Fitting a helical minibinder to a peptidase C39 domain

A binder for this site had to cover a chemically mixed surface, where an aromatic ring and aliphatic side chains lay among amides, charged groups and backbone atoms. Burying nonpolar groups is generally favorable, but burying a polar group costs it its water, and a new partner has to repay that loss. The target was a peptidase C39 domain-containing protein from Eubacteriales, possibly a single domain of it, and the binder was an 88-residue minibinder. All structures and changes in binding described here were computed, and none was measured.

Target sequence: MQWDKRWGYKMYGDDVAGLTACGPVCLSMVSVYLLQDTKYSPDYMIDWAKKNGYCVKGHGSLWTLISEGGKKLGLDATEIPLDEQRIINNLEVGNPIICIMGPGAFTSTGHFIVLTGYENGKIKINDPNSYSNSEKEWEYDDIYDQINNLWVLRQQ

Starting binder: GDDDDDDDDDDEEDEEIKEKAYIAINALRKDADNGEFKTLEDLQESLSRTGNFIEHLAQDLSDEDAAEIIREFYEAIREARRKYRERQ

Here is the predicted structure of the unmutated complex.
């Protein structure tokens, strides 16, 4: 397996191996970025999530992984309403957004991604399962209806 | 066989938990249908409360039943957001 330094973990193919893994991997990407400390690797965060009870029962990571987990890591993790201008405002000031996605361009069932930036009217993302999706620029109108829930993360 | 009683008890508990989950999910759908959410914050608060309840119930279900109710809940979220947007 090869590492992507930005998130430290690369899923093989389109297989969403372990529903419990993509949430911690997204939290890893955000934590490395915001806390500027590479100890928050994907392997570290997967183990950390298990130790704190955030990875249970094969139905994926809990919403509390992001909200309570982010707080335990020293981040502000705020669940926000789905609103284009709020998303844009946060991305423009450097606050990444973790989204849990439903069926659509990213998954047939469920998946976590990170919104990382907004430039020239387009949203930049990191998708832990897809380098191709992570290289694309996305229109809000093409992705918003696939978002089940979302959290803004920032340094406190 | 005699082991059927244990299996029947587990199935019956799961069905009761799922029924509670569907009642909560359908309450969210009904509130969205009736225009009960006056602001995006009202909608998000309802989604968050329902989500906390659904996560609590799911911990006591089999993986298959938990996945089912979570899938239904997420569908209801997207539907509720669509209905909110249409009223704006």
């Amino acid at each position: 397996m090869q590492w992507d330094k930005r998130w430290g973990y690369k899923m093989y193919g389109d297989d969403v191996a372990g529903l419990t893994a993509c949430g911690p991997v997204c939290l890893s990407m955000v934590s490395v970025y915001l806390l500027q400390d590479t100890k928050y690797s994907p392997d570290y965060m997967i183990d950390w999530a298990k130790k704190n009870g955030y990875c249970v029962k094969g139905h994926g990571s809990l919403w509390t992984l992001i909200s309570e987990g982010g707080k335990k890591l020293g981040l502000d993790a705020t669940e926000i309403p789905l609103d284009e201008q709020r998303i844009i405002n946060n991305l423009e000031v450097g606050n990444p957004i973790i989204c849990i996605m439903g069926p659509g361009a990213f998954t047939s069932t469920g998946h976590f991604i990170v919104l990382t930036g907004y430039e020239n009217g387009k949203i930049k993302i990191n998708d832990p399962n897809s380098y191709s999706n992570s290289e694309k620029e996305w229109e809000y109108d093409d992705i918003y209806d696939q978002i089940n829930n979302l959290w803004v993360l920032r340094q406190q | 066989g005699d082991d059927d009683d244990d299996d029947d008890d587990d199935d019956e508990e799961d069905e009761e938990i799922k029924e509670k989950a569907y009642i909560a999910i359908n309450a969210l759908r009904k509130d969205a249908d009736n225009g009960e959410f006056k602001t995006l914050e009202d909608l998000q608060e309802s989604l968050s409360r329902t989500g906390n309840f659904i996560e609590h119930l799911a911990q006591d279900l089999s993986d298959e039943d938990a996945a089912e109710i979570i899938r239904e809940f997420y569908e209801a979220i997207r539907e509720a957001r669509r209905k909110y947007r249409e009223r704006q």

In the starting model, the binder's second helix lay along the target's Glu79 to Arg86 stretch and reached Leu62 and Trp63. Its third helix ran from the target's Lys57 and His59, past Trp63, to Asn148 and Tyr144. Each design was built on the best one so far, the incumbent, and compared with it.

The first design, D63E in the third helix, left the modelled interface about as good as before. The binder's Asp63 had rested against the target's Lys57, whereas the longer glutamate lay against Gly58, and the binder's Ala66 lost touch with the target's His59. The exchange appeared to matter little, and the starting design remained the incumbent.

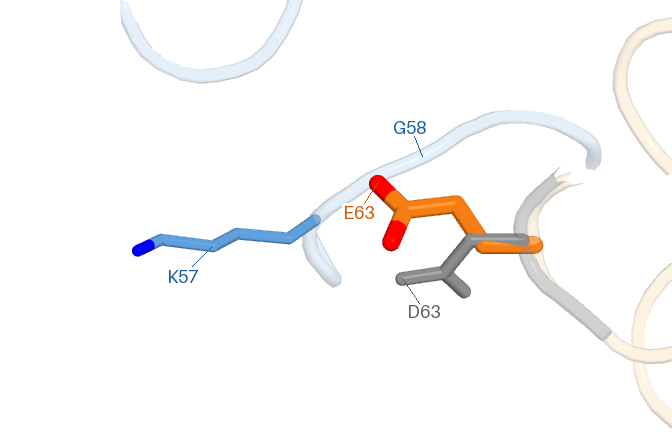
D63E near the target's Lys57 and Gly58, with the old side chain in gray, the new one in orange and target residues in blue. Each close-up shows one of several predicted models, with close polar atoms joined by dashes; only those that persist from model to model count as bonds in the text.

The replacement I77M, also in the third helix, was expected to hurt badly. Isoleucine had packed against the target's Trp63, and methionine kept that contact while also reaching Asn148. These contacts did not explain the loss, although a flexible chain generally costs more to immobilize than a compact, branched one.

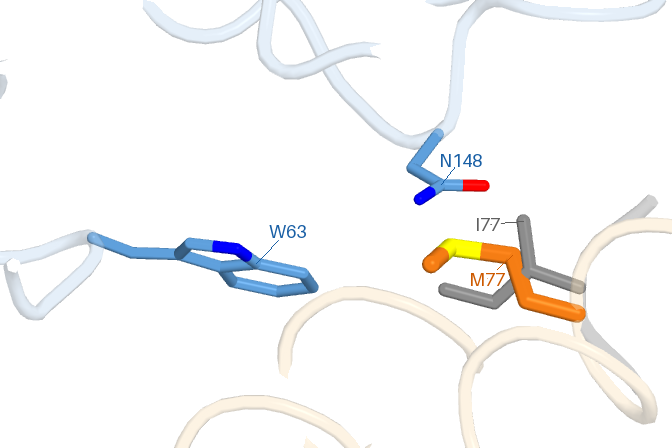
I77M beside the target's Trp63 and Asn148.

With E55Y in the second helix, the modelled interface deteriorated sharply. Glutamate had touched the target's Leu62 and hydrogen-bonded to the backbone of Trp63. Tyrosine lay against both residues but made no such bond. The binder's Tyr74 also lost its hold on Trp63, so the bulky ring may have disturbed its surroundings, at a cost that a new salt bridge from the binder's Arg78 to the target's Asp145 did not cover.

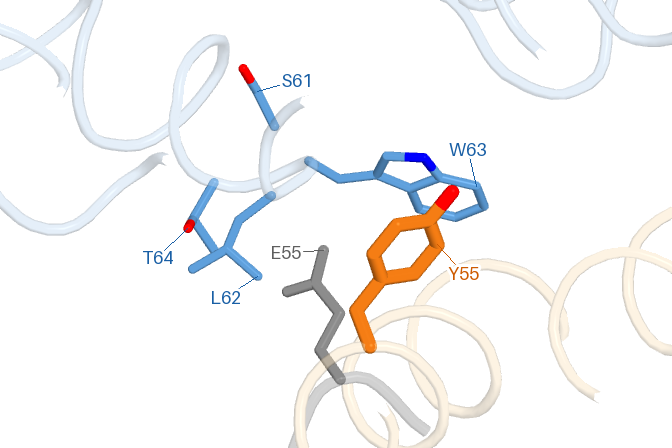
E55Y among the target's Ser61, Leu62, Trp63 and Thr64.

Predicted binding fell steeply with I70N/R78Y, both in the third helix. The binder's Ile70 had packed against the target's His59, and its Arg78 had hydrogen-bonded to Asn148. The variant could not be placed reliably on the target, so its contacts were unknown. It had given up both a nonpolar side chain and a long, charged hydrogen-bond donor, and either loss could have been responsible.

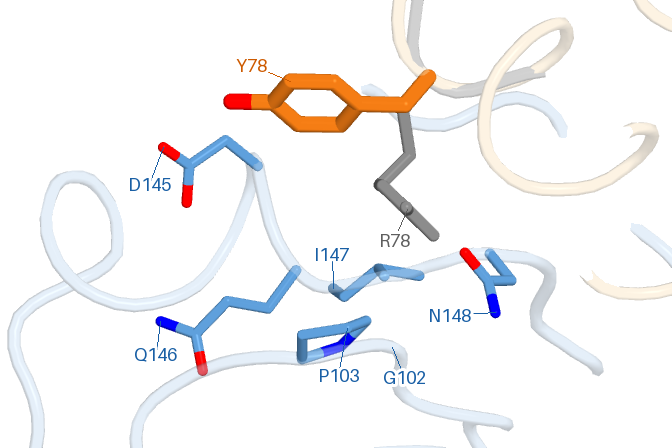
R78Y, with the variant laid onto the earlier pose, near the target's Gly102, Pro103 and Asp145 to Asn148.

A58T, in the second helix, made no appreciable difference to the modelled interface. Alanine and threonine alike only grazed the target's His59. The binder's Glu55 lost its contacts with the target's Leu62 and Trp63, which suggested that glutamate had been contributing little there. The incumbent stayed.

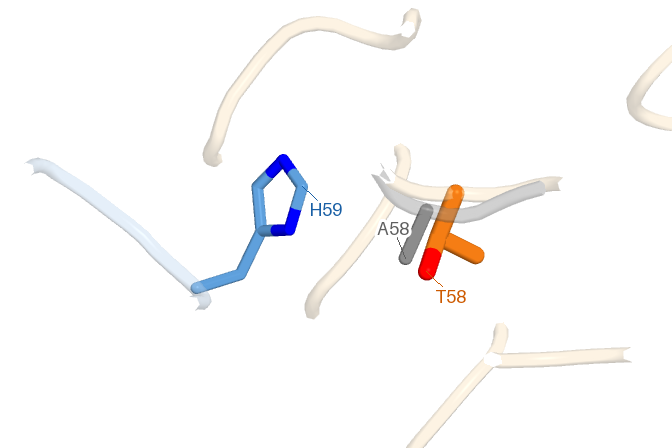
A58T next to the target's His59.

The design E55N/L61G improved the modelled interface and became the incumbent. In the second helix, Asn55 kept the hydrogen bond to the backbone of the target's Trp63 and packed against both Leu62 and Trp63. In the following loop, the binder's Leu61 had just brushed the target's Lys57, and glycine made no lasting contact. A short, neutral amide may have fitted more closely, or glycine may have eased the turn between the helices, but neither was tested alone.

The binder also shifted on the target. Its Leu40 moved from the target's Asp83 to Tyr144 and Asp145, its Gln44 gave up a hydrogen bond to Glu79 and met Leu82, and its Glu41 lost a salt bridge to Arg86.

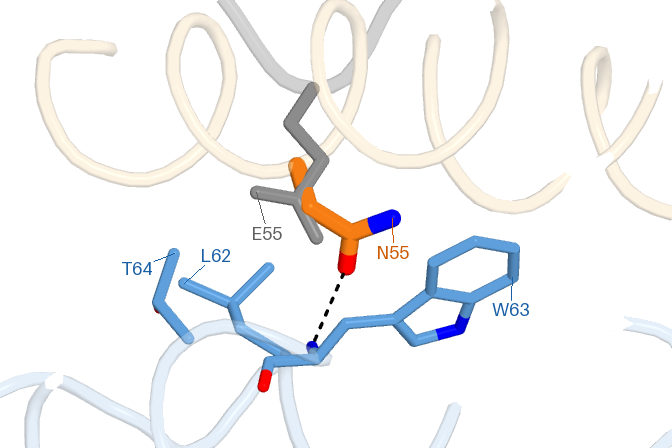
E55N against the target's Leu62, Trp63 and Thr64.

Enlarging two second-helix residues in L40F/N55Q was expected to hurt severely. Phenylalanine kept leucine's contacts with the target's Tyr144 and Asp145 and added Leu82, while glutamine reproduced those of asparagine, including the backbone hydrogen bond. Nothing in these contacts accounted for the decline. Extra bulk at either position may have strained the fit.

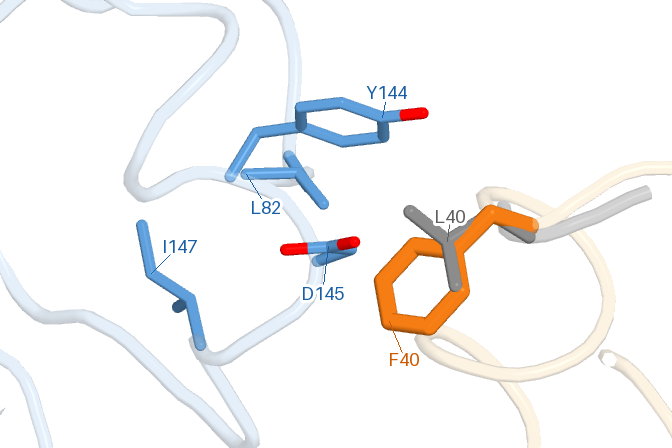
L40F among the target's Leu82, Tyr144, Asp145 and Ile147.

The modelled interface also deteriorated greatly under N52Y/A67H. In the second helix, Asn52 had hydrogen-bonded to the target's Glu79 and Asn149, whereas tyrosine lay against Trp63 and Thr64 and bonded to Ser67. In the third helix, histidine only skimmed the target's His59, much as alanine had. The binder's Gln44 and Gln59 lost hydrogen bonds as well. Disruption of this polar network was a plausible cause, though the histidine could not be excluded.

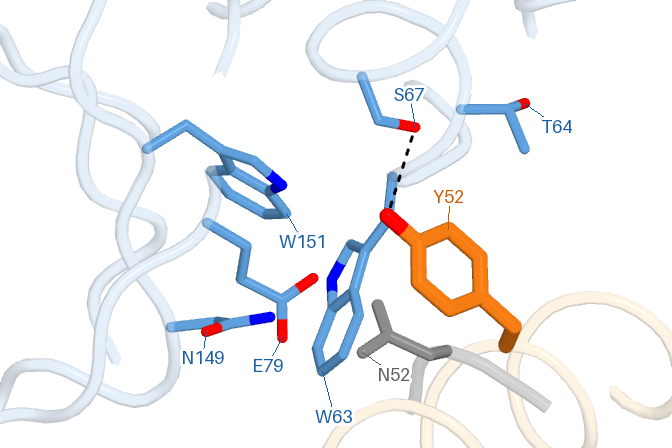
N52Y with the target's Trp63, Thr64, Ser67, Glu79, Asn149 and Trp151.

For E41D, in the second helix, predicted binding was essentially unchanged. Glutamate had scarcely reached the target's Leu82, while aspartate formed a salt bridge with Arg86. The binder shifted, returning its Leu40 to the target's Asp83 and its Gln44 to Glu79 at the expense of their newer contacts. The two arrangements seemed to be of similar value, and the incumbent was retained.

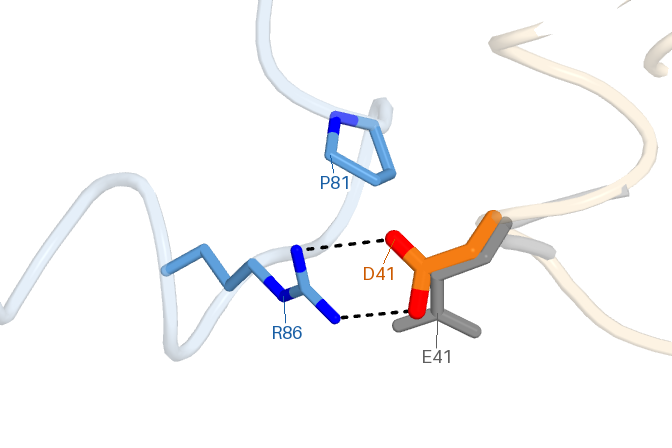
E41D near the target's Pro81 and Arg86, with the old binder laid onto the new pose.

S48A, in the second helix, was expected to help, and it was carried forward with E55N/L61G. Serine had hydrogen-bonded to the target's Glu79 in the starting model, but in the incumbent it only packed against Asn149. Alanine kept that packing, and the binder's Tyr74 gained contact with the target's Gly110. The likely benefit was the removal of a hydroxyl with no partner on the target, together with alanine's greater preference for a helix.

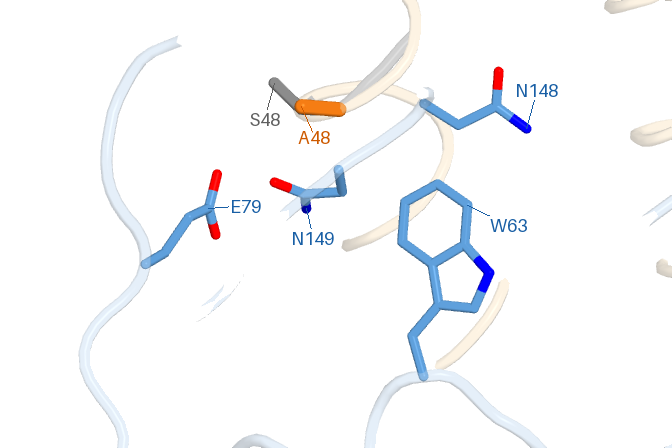
S48A among the target's Trp63, Glu79, Asn148 and Asn149.

Q44F/A48K, both in the second helix, made the modelled interface much worse. Gln44 had packed against the target's Leu82 and hydrogen-bonded to the backbone of Asn148. Phenylalanine, unable to make that bond, lay along Glu79, Ile80 and Pro81. Lysine left Asn149 and touched Glu79 without forming a salt bridge. The binder shifted, and its Asn52 lost the hydrogen bond to Glu79. One or both side chains were probably too large for the earlier fit.

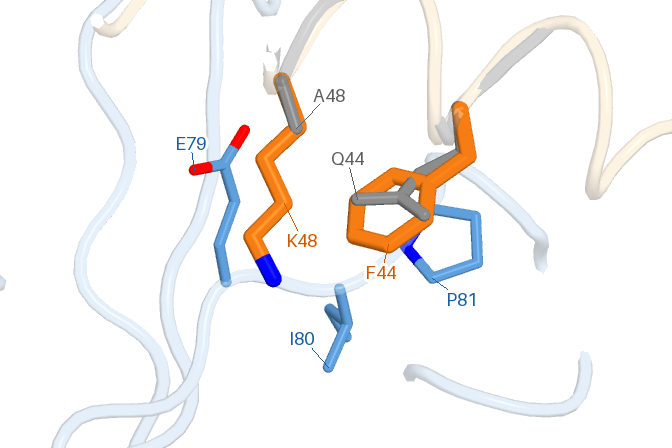
Q44F/A48K along the target's Glu79, Ile80 and Pro81, with the old binder laid onto the new pose.

A large loss in predicted binding followed A67D in the third helix. Alanine had lightly touched the target's Val56, Lys57 and His59, whereas aspartate packed against His59 and hydrogen-bonded to it through both side chain and backbone. Meanwhile the binder's Gln59 lost its packing against the target's Thr64 and its bond to Glu68. The new bonds perhaps failed to repay those losses and the cost of stripping water from a carboxylate.

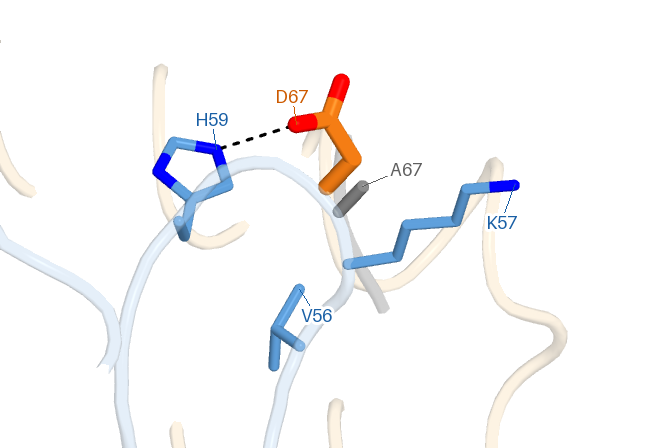
A67D beside the target's Val56, Lys57 and His59.

At the neighboring position, A66L was likewise expected to hurt a great deal. Leucine packed against the target's Val56, which alanine had hardly reached, and the binder's Arg85 gained a salt bridge to Asp145. However, the binder's His56, Gln59 and Ile70 lost contacts with the target's Thr64, Glu68 and Leu62, respectively. The larger side chain may have acted as a wedge, gaining local packing while loosening the fit nearby.

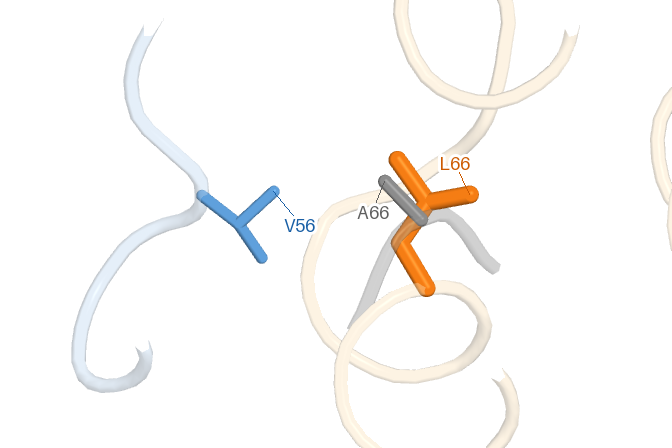
A66L next to the target's Val56.

The modelled interface deteriorated drastically with G51I in the second helix. Glycine had been in marginal contact with the target's Trp63, and the isoleucine variant had no dependable placement from which to read contacts. One reasonable inference was that glycine left room for the indole ring and a branched side chain did not.

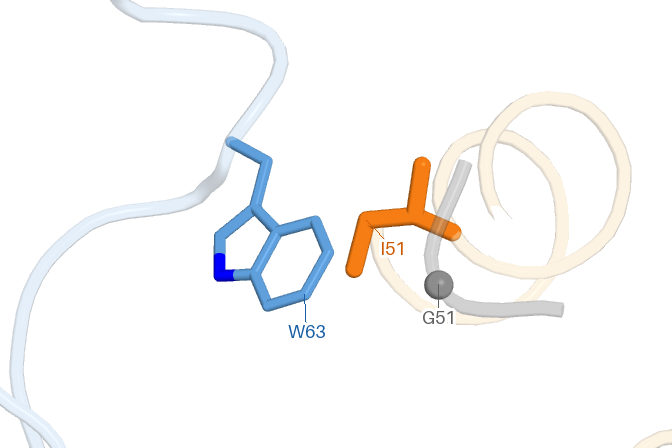
G51I beside the target's Trp63.

N55D/R71K was expected to hurt, though less severely. In the second helix, aspartate kept asparagine's contacts and added a hydrogen bond to the backbone of the target's Thr64. In the third, lysine packed against the target's His59 as arginine had. Elsewhere, the binder's Asn52 lost its bond to Asn149 and its Gln59 lost the one to Glu68. Restoring a negative charge at position 55 may have unsettled this network, but the lysine's share was unknown.

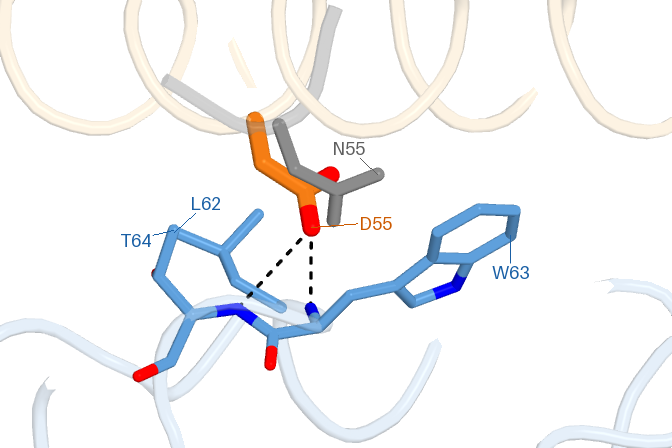
N55D against the target's Leu62, Trp63 and Thr64.

The best design overall carried S48A/E55N/L61G. Its modelled interface was confidently predicted and greatly improved over the start, and each of its replacements had made a side chain smaller.

Final binder: GDDDDDDDDDDEEDEEIKEKAYIAINALRKDADNGEFKTLEDLQESLARTGNFINHLAQDGSDEDAAEIIREFYEAIREARRKYRERQ

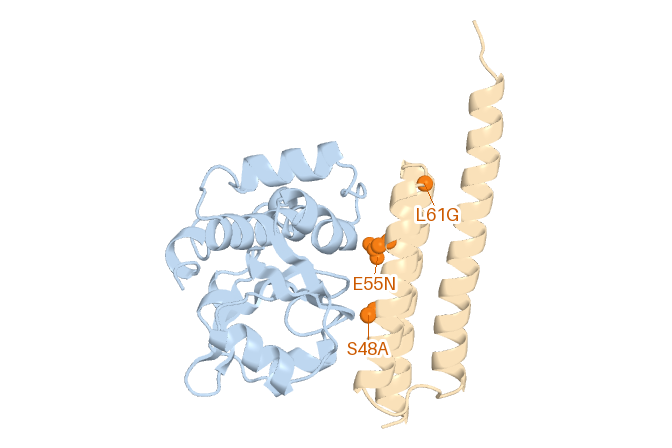
The final complex, with the target in pale blue, the binder in pale orange and the side chains that differ from the start as orange spheres.

The predictions favored a binder that fitted closely around the target's Leu62 and Trp63. In the second helix, this meant a short, neutral amide at position 55 to bond with the Trp63 backbone, a preference seen only alongside glycine at loop position 61. It also meant alanine at 48 against the target's Asn149 and glycine at 51. Polar side chains held either side: the binder's Gln44 and Asn52 bonded to the target's Asn148, Glu79 and Asn149, and its His56 and Gln59 engaged Thr64 and Glu68. Leu40 covered the target's Tyr144 and Asp145.

In the third helix, the favored design placed nonpolar Ile70 against the target's Val56, His59 and Leu62, Arg71 against His59, aromatic Phe73 and Tyr74 at Trp63, and branched Ile77 against Asn148. Its Arg78 and Arg81 donated hydrogen bonds to the target's backbone at Ser108, Asp145 and Ile147. Several of these residues were never varied, so their roles rested on modelled contacts alone.

The predictions tolerated conservative replacements at binder positions 41, 58 and 63. They argued against bulk at 51, 55 and 66, a carboxylate at 67 and methionine at 77, and, less certainly because the replacements were paired, against aromatic rings at 40, 44 and 52. On the whole they favored small side chains that preserved the surrounding hydrogen bonds over larger ones that added a local contact.